The surface that this minibinder covered lay along an exposed strand near the start of its target, the gamma-butyrobetaine hydroxylase-like N-terminal domain-containing protein, and extended over a second strand and the adjoining loops.

Here is the target: MLTPTKIHYHKKSRELELVFSDNQAFRLSAEYLRVHSPSAEVRGHGQQLPILQFGKKDVAIQNIEAAGNYALKITFDDGHDTGLYSWEYLYNIGKNQEELWQMYLSRLEKEGKTRDTSVIQIHQL

And here is the starting binder: MTLFEKIIQRVADAGELDTDDEIVDVRHRVIYDDGNPDPNGKIAYLSIYYDDGSFMMFRVLLN

The two are predicted to dock like this:
Amino acid sequence: MLTPTKIHYHKKSRELELVFSDNQAFRLSAEYLRVHSPSAEVRGHGQQLPILQFGKKDVAIQNIEAAGNYALKITFDDGHDTGLYSWEYLYNIGKNQEELWQMYLSRLEKEGKTRDTSVIQIHQL
Amino acid sequence: MTLFEKIIQRVADAGELDTDDEIVDVRHRVIYDDGNPDPNGKIAYLSIYYDDGSFMMFRVLLN
Repeated sequence: MLTPTKIHYHKKSRELELVFSDNQAFRLSAEYLRVHSPSAEVRGHGQQLPILQFGKKDVAIQNIEAAGNYALKITFDDGHDTGLYSWEYLYNIGKNQEELWQMYLSRLEKEGKTRDTSVIQIHQL
Repeated sequence: MTLFEKIIQRVADAGELDTDDEIVDVRHRVIYDDGNPDPNGKIAYLSIYYDDGSFMMFRVLLN
């Protein structure tokens, strides 16, 4: 069973570094993890595509904690804390990072969305 | 070998802790590992927090 031996959050680059028991290492941005969150909110229902996450370019990881012996709970600074990232899932998205990232960027373009953090201007009358 | 010494050895085997930074907190947690081939096996998580907001977590199997 592949499990992580080291998890390192790099604050300046906002990247989570994972080293697995087979010595494979991955660096996953906080944005990448956030938009691929396995939570029900992101994953969607049935066989539909995951719900597109956008506007997350500047998200950071606020905290991580182990969930039993099988997953990592990641808390993001946008308040998203419902994703449990199994070791298998982390390995999969680490291994396939380049392909999944390009698919994500392509979907953003097709749906007319952006990575840029949303700015809400309150228009006072 | 103590729990702490096992964790230190694992860190040495996996690489450096070094980020230039001062450690501001160290936490550990031991849990039972249902997936360990040893039925009494436990997992230690060691978390090291640095003053720049970076952190590390190490996962170590205990026998």

All the structures and changes in binding that follow were computed, and none was measured.

At the start, the binder's third strand paired with the target's, with binder F55, M57 and R59 making backbone hydrogen bonds to target Y9, I7 and T5. Between them, binder M56 and F58 rested against target H8 and K6. Binder R29, I31, D33, I43 and Y45 covered the target around A66, G68 and N69. Each candidate carried one or more swaps in the binder and was compared with the running best from which it was made.

The first candidate, F58Y, scored about level with the starting design, which stayed in place. Either ring lay against target K6, so the added hydroxyl apparently offered little.

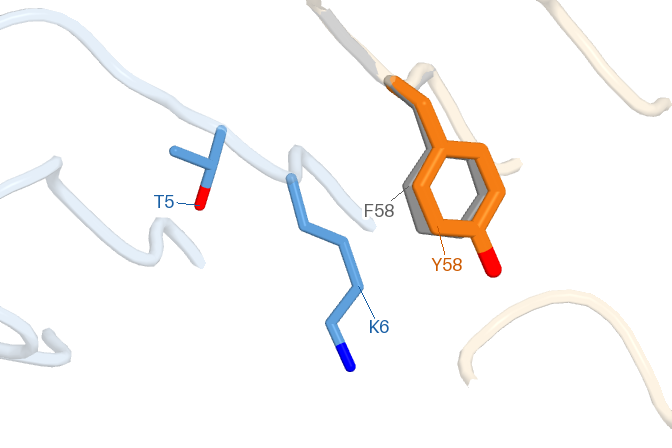
The F58Y swap beside target T5 and K6, with the old side chain in gray, the new one in orange and target residues in blue. The close-ups each come from a single predicted structure, whose polar contacts are dashed; some don't hold up in repeat predictions, and the text doesn't count them.

M57I scored above the start and became the running best. Isoleucine kept the backbone bond to target I7 and the packing against target I7 and I64, giving up only a contact with target E65. Its branched side chain favors strands and is less flexible than methionine, which may have suited this hydrophobic patch.

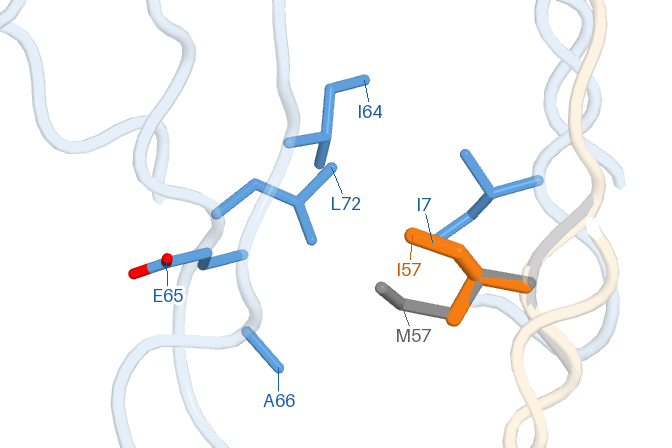
M57I among target I7, I64, E65, A66 and L72.

Next came I7L, in the binder's helix, which scored far above the running best and was kept. Neither side chain had a lasting contact with the target, although binder E16 now leaned on target K6. Leucine generally suits helices better and might have settled the binder's fold, but the contacts alone did not explain so large a gain.

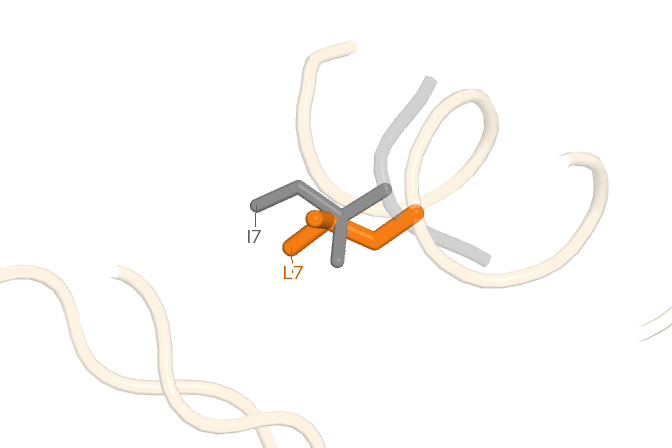
The binder's I7L swap, with no target residue near enough to draw.

With G53P, the candidate scored far below the running best and was dropped. Glycine had only grazed target Y9 and K11, whereas proline pressed against K11. Proline restricts the backbone and lacks an amide hydrogen, so it probably strained the beginning of the binder's pairing strand.

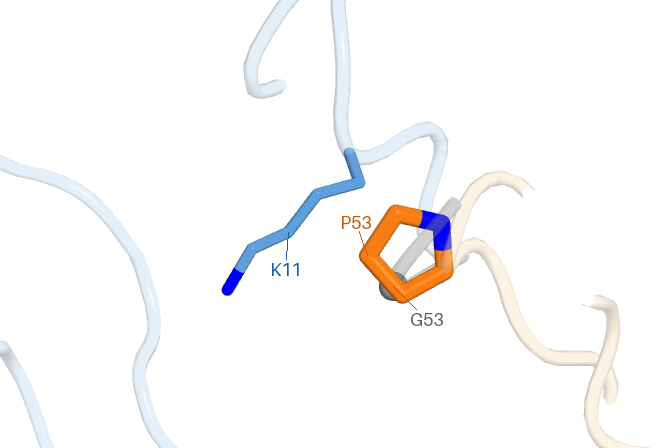
G53P next to target K11.

F58W scored below the running best, so phenylalanine stayed. Tryptophan still lay against target K6, which binder M56 now touched as well. The contacts gave no clear reason for the loss, though the larger ring may have fitted less comfortably than phenylalanine or tyrosine.

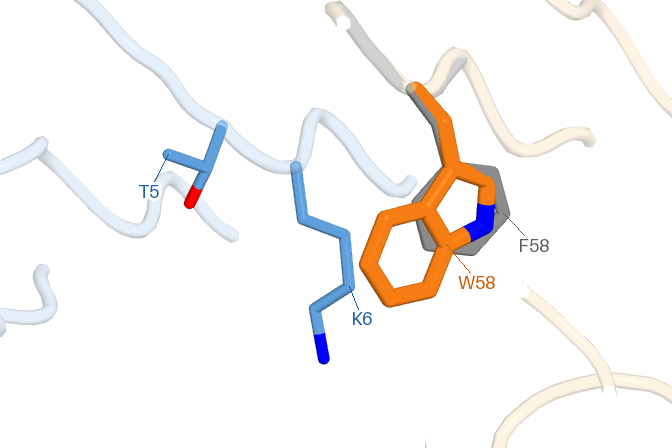
F58W alongside target T5 and K6.

The F55R candidate scored about the same as the running best and was not adopted. Arginine kept the backbone bond to target Y9 and the contact with I64, but traded packing on Y9 for hydrogen bonds to target N63 and the I64 backbone. Elsewhere, binder I31 and D33 lost contacts with target N69. The gains and losses seemed to cancel.

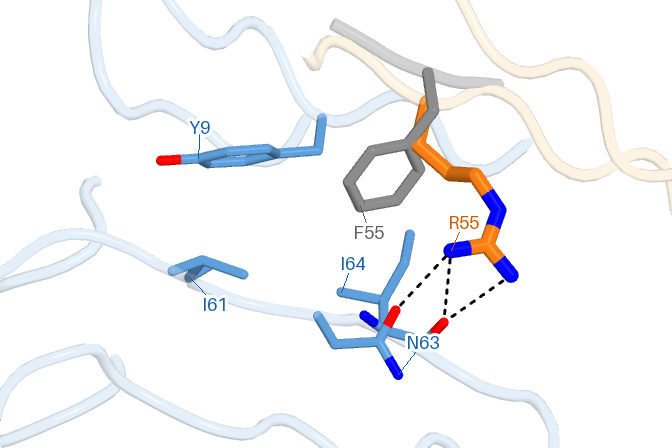
F55R with target Y9, I61, N63 and I64.

Y32D, in a binder loop, scored above the running best and was carried forward. Tyrosine had made no consistent target contact, and aspartate merely brushed target N69. Its neighbor, binder D33, switched to a backbone hydrogen bond with N69, while binder E16 and I31 lost their packing on target K6 and G68. The benefit may have come from how the loop sat.

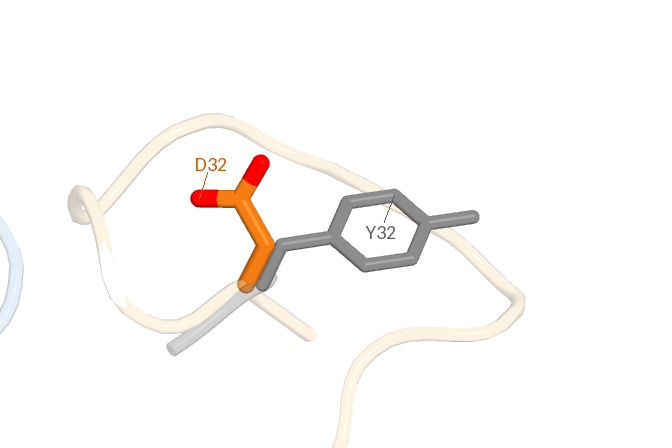
Y32D, with no target residue close enough to appear.

R59A scored far below the running best and was discarded. Arginine had hydrogen-bonded to target T3 and N69, rested against T3 and paired with the backbone of T5. With alanine, the binder could not be placed reliably on the target at all, suggesting that the long side chain helped anchor this end of the strand.

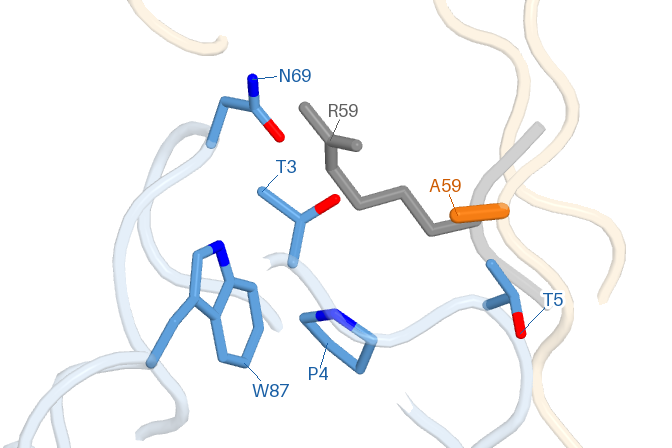
R59A with target T3, P4, T5, N69 and W87.

A candidate combining D52W and I57W scored far below the running best, and neither swap was kept. Binder position 52 only skimmed target K11, before and after. At 57, tryptophan retained isoleucine's contacts and also reached target P4, A66 and W87. It may have crowded the interface, but the cost could not be assigned to either swap alone. Touching more of the target had not improved predicted binding.

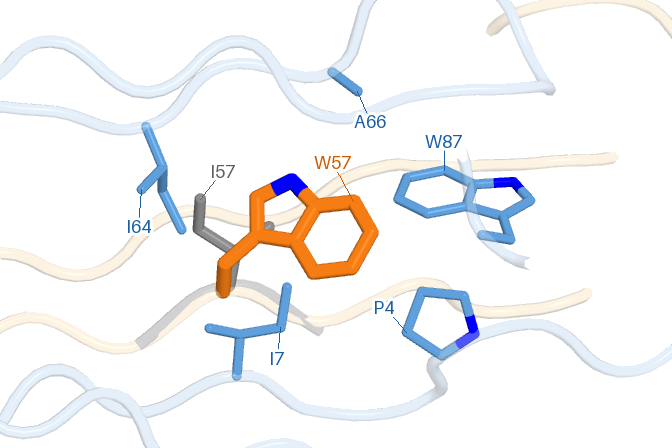
I57W among target P4, I7, I64, A66 and W87.

D33G scored on a par with the running best, which kept its aspartate. Glycine preserved the backbone hydrogen bond to target N69, so the side chain there seemed dispensable in this design.

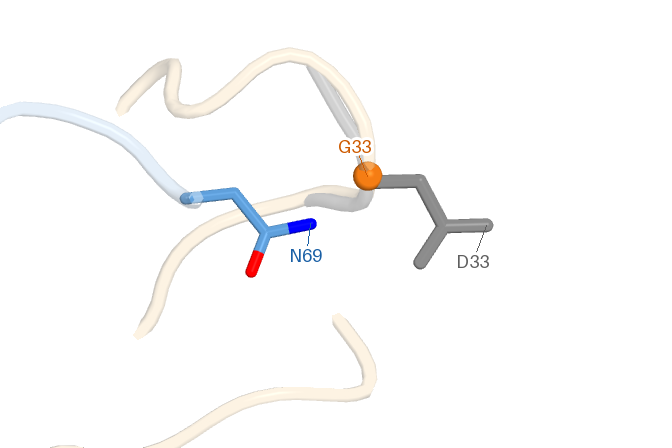
D33G beside target N69.

Together, F4Q and D21F scored above the running best, and both were carried forward. Neither position, one in the binder's helix and one in a loop, held a contact with the target before or after. Binder E16 gained a backbone hydrogen bond to target K6, while binder S54 lost its bond to target K11. An effect within the binder's own fold was plausible, but neither swap was tested alone.

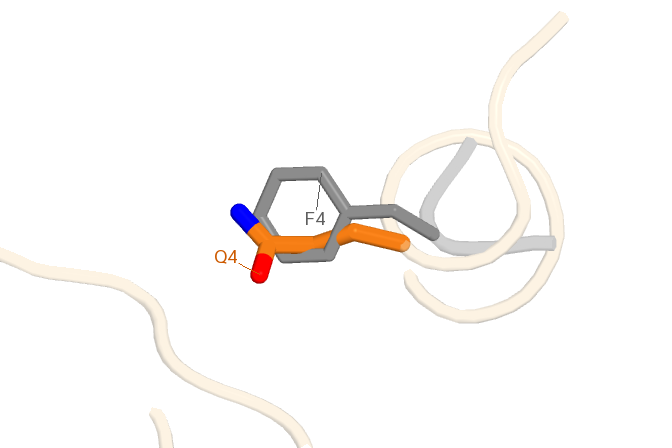
F4Q, with no target residue within drawing distance.

The M56G candidate scored far below the running best and was set aside. Methionine had lain across target K6 and H8, whereas glycine scarcely reached target I7 and H8. Binder E16 also lost its backbone bond to K6, and new contacts from binder Y50 and S54 evidently did not compensate. Glycine probably both removed useful packing and loosened the strand.

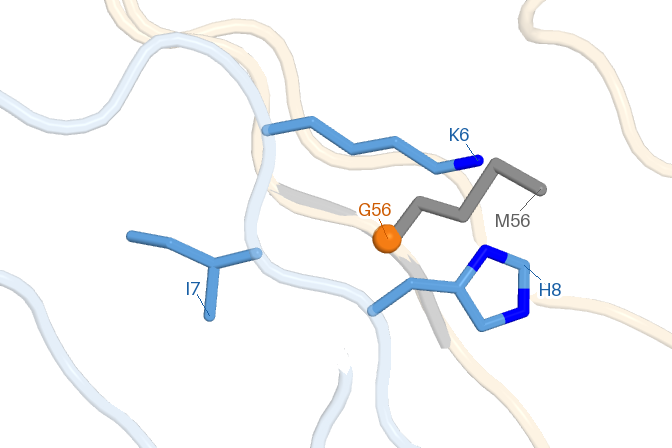
M56G opposite target K6, I7 and H8.

At the same position, M56H scored below the running best, leaving methionine in place. Histidine kept the packing on target K6 and H8 and added a hydrogen bond to H8, though the backbone bond from binder E16 to K6 again disappeared. Taken with glycine, this suggested that filling the space mattered, and that a flexible, nonpolar chain filled it better than a polar ring.

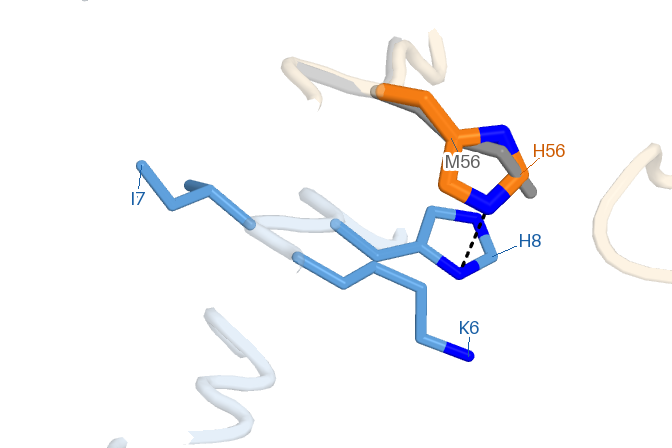
M56H opposite target K6, I7 and H8.

R59W scored far below the running best and went no further. Tryptophan kept the backbone pairing with target T5 and settled against target P4, T5, I7 and W87, but arginine's hydrogen bonds to T3 and N69 were gone. Contacts shifted elsewhere too, with binder R29 losing its bond to target A66 and binder Y45 gaining one. Hydrophobic bulk was apparently no substitute for arginine's polar reach.

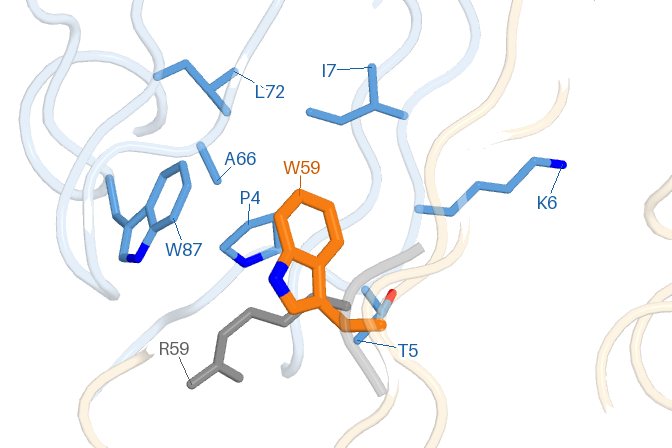
R59W with nearby target residues including P4, T5, I7 and W87.

With D32S, the candidate scored roughly even with the running best, so aspartate remained. Serine gave up the faint contact with target N69 at no evident cost. The earlier gain at this position may therefore have owed more to replacing tyrosine with something small and polar than to adding a charge.

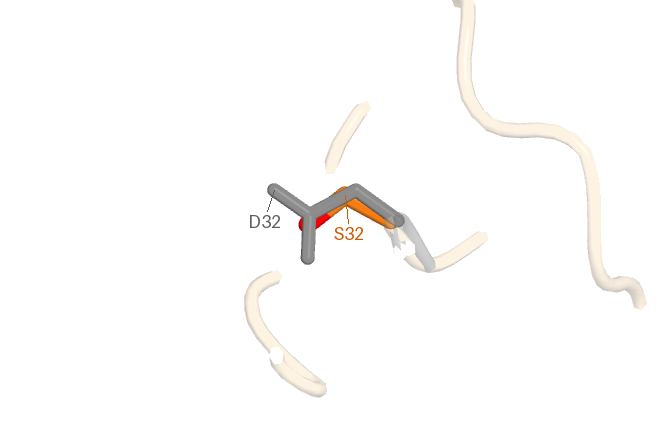
D32S, with no target residue near enough to show.

Pairing D33N with F58H gave a candidate that scored far below the running best and was not retained. Asparagine kept the backbone bond to target N69, and histidine still met target K6, but binder M56 lost its packing on K6 and binder E16 its backbone bond there. Since position 33 had tolerated glycine, histidine was the likelier cause, although neither swap was isolated.

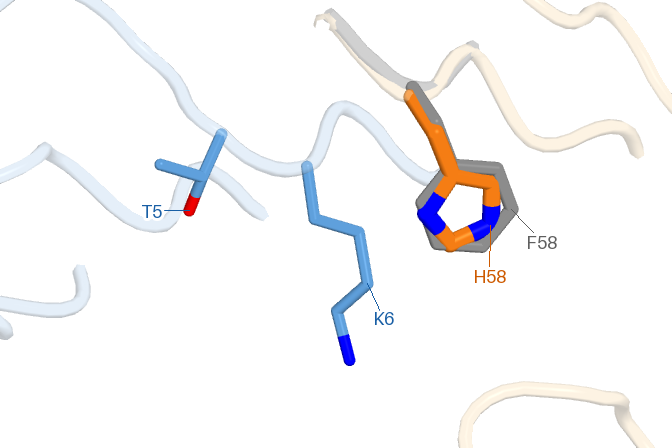
F58H beside target T5 and K6.

S54G with R59V scored far below the running best, and both were left behind. Binder position 54 touched the target only lightly with either residue. Valine at 59 kept the backbone pairing with target T5 and met target P4, but lost the hydrogen bonds to T3 and N69. That fitted the other replacements of arginine, though a glycine in the strand may have contributed.

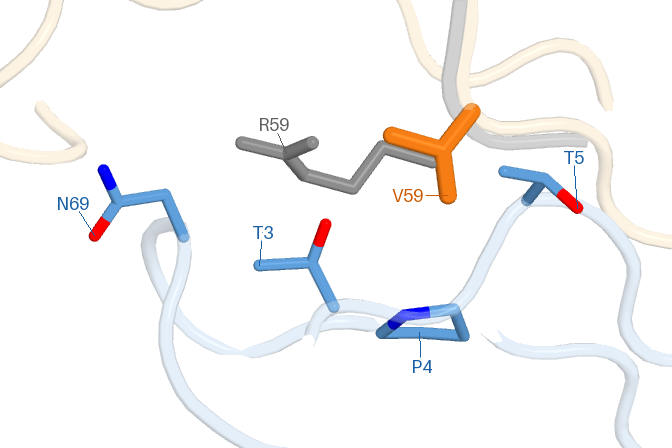
R59V with target T3, P4, T5 and N69.

The best design overall carried F4Q, I7L, D21F, Y32D and M57I. It scored far above the start, and its interface was predicted with confidence.

Here is its sequence: MTLQEKLIQRVADAGELDTDFEIVDVRHRVIDDDGNPDPNGKIAYLSIYYDDGSFMIFRVLLN

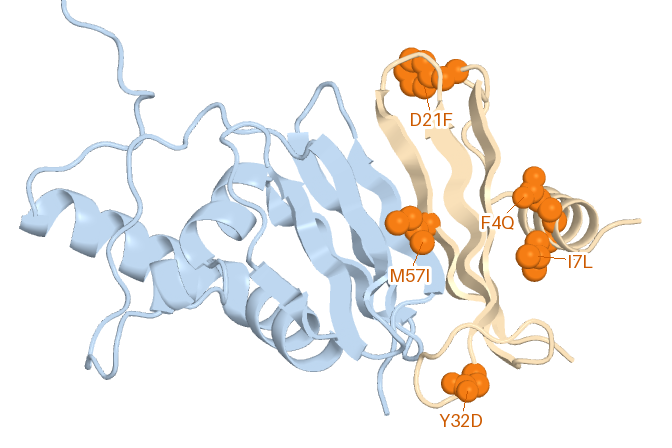
The whole final complex, with the target in pale blue, the binder in pale orange and side chains that differ from the start as orange spheres.

So what did this target want from a binder? The predictions favored a strand paired through binder positions 55, 57 and 59 with the backbone of target Y9, I7 and T5. Along it, they favored arginine at 59 to reach target T3 and N69, a compact hydrophobic isoleucine at 57 against target I7 and I64, and methionine at 56 across target K6 and H8. Position 58 suited phenylalanine or tyrosine, while 55 accepted either aromatic packing or arginine's hydrogen bonds. Around that strand, binder R29, I31, D33 and Y45 held the target's A66 to N69 stretch, and binder E16 formed a salt bridge with target K6.

Away from the main contacts, the predictions preferred leucine at binder position 7, a small polar residue at 32, and Q4 and F21 as a pair. They argued against proline at 53, glycine or histidine at 56, tryptophan at 58 and every tested replacement of R59, with tryptophan at 57 and histidine at 58 suspect from paired swaps only.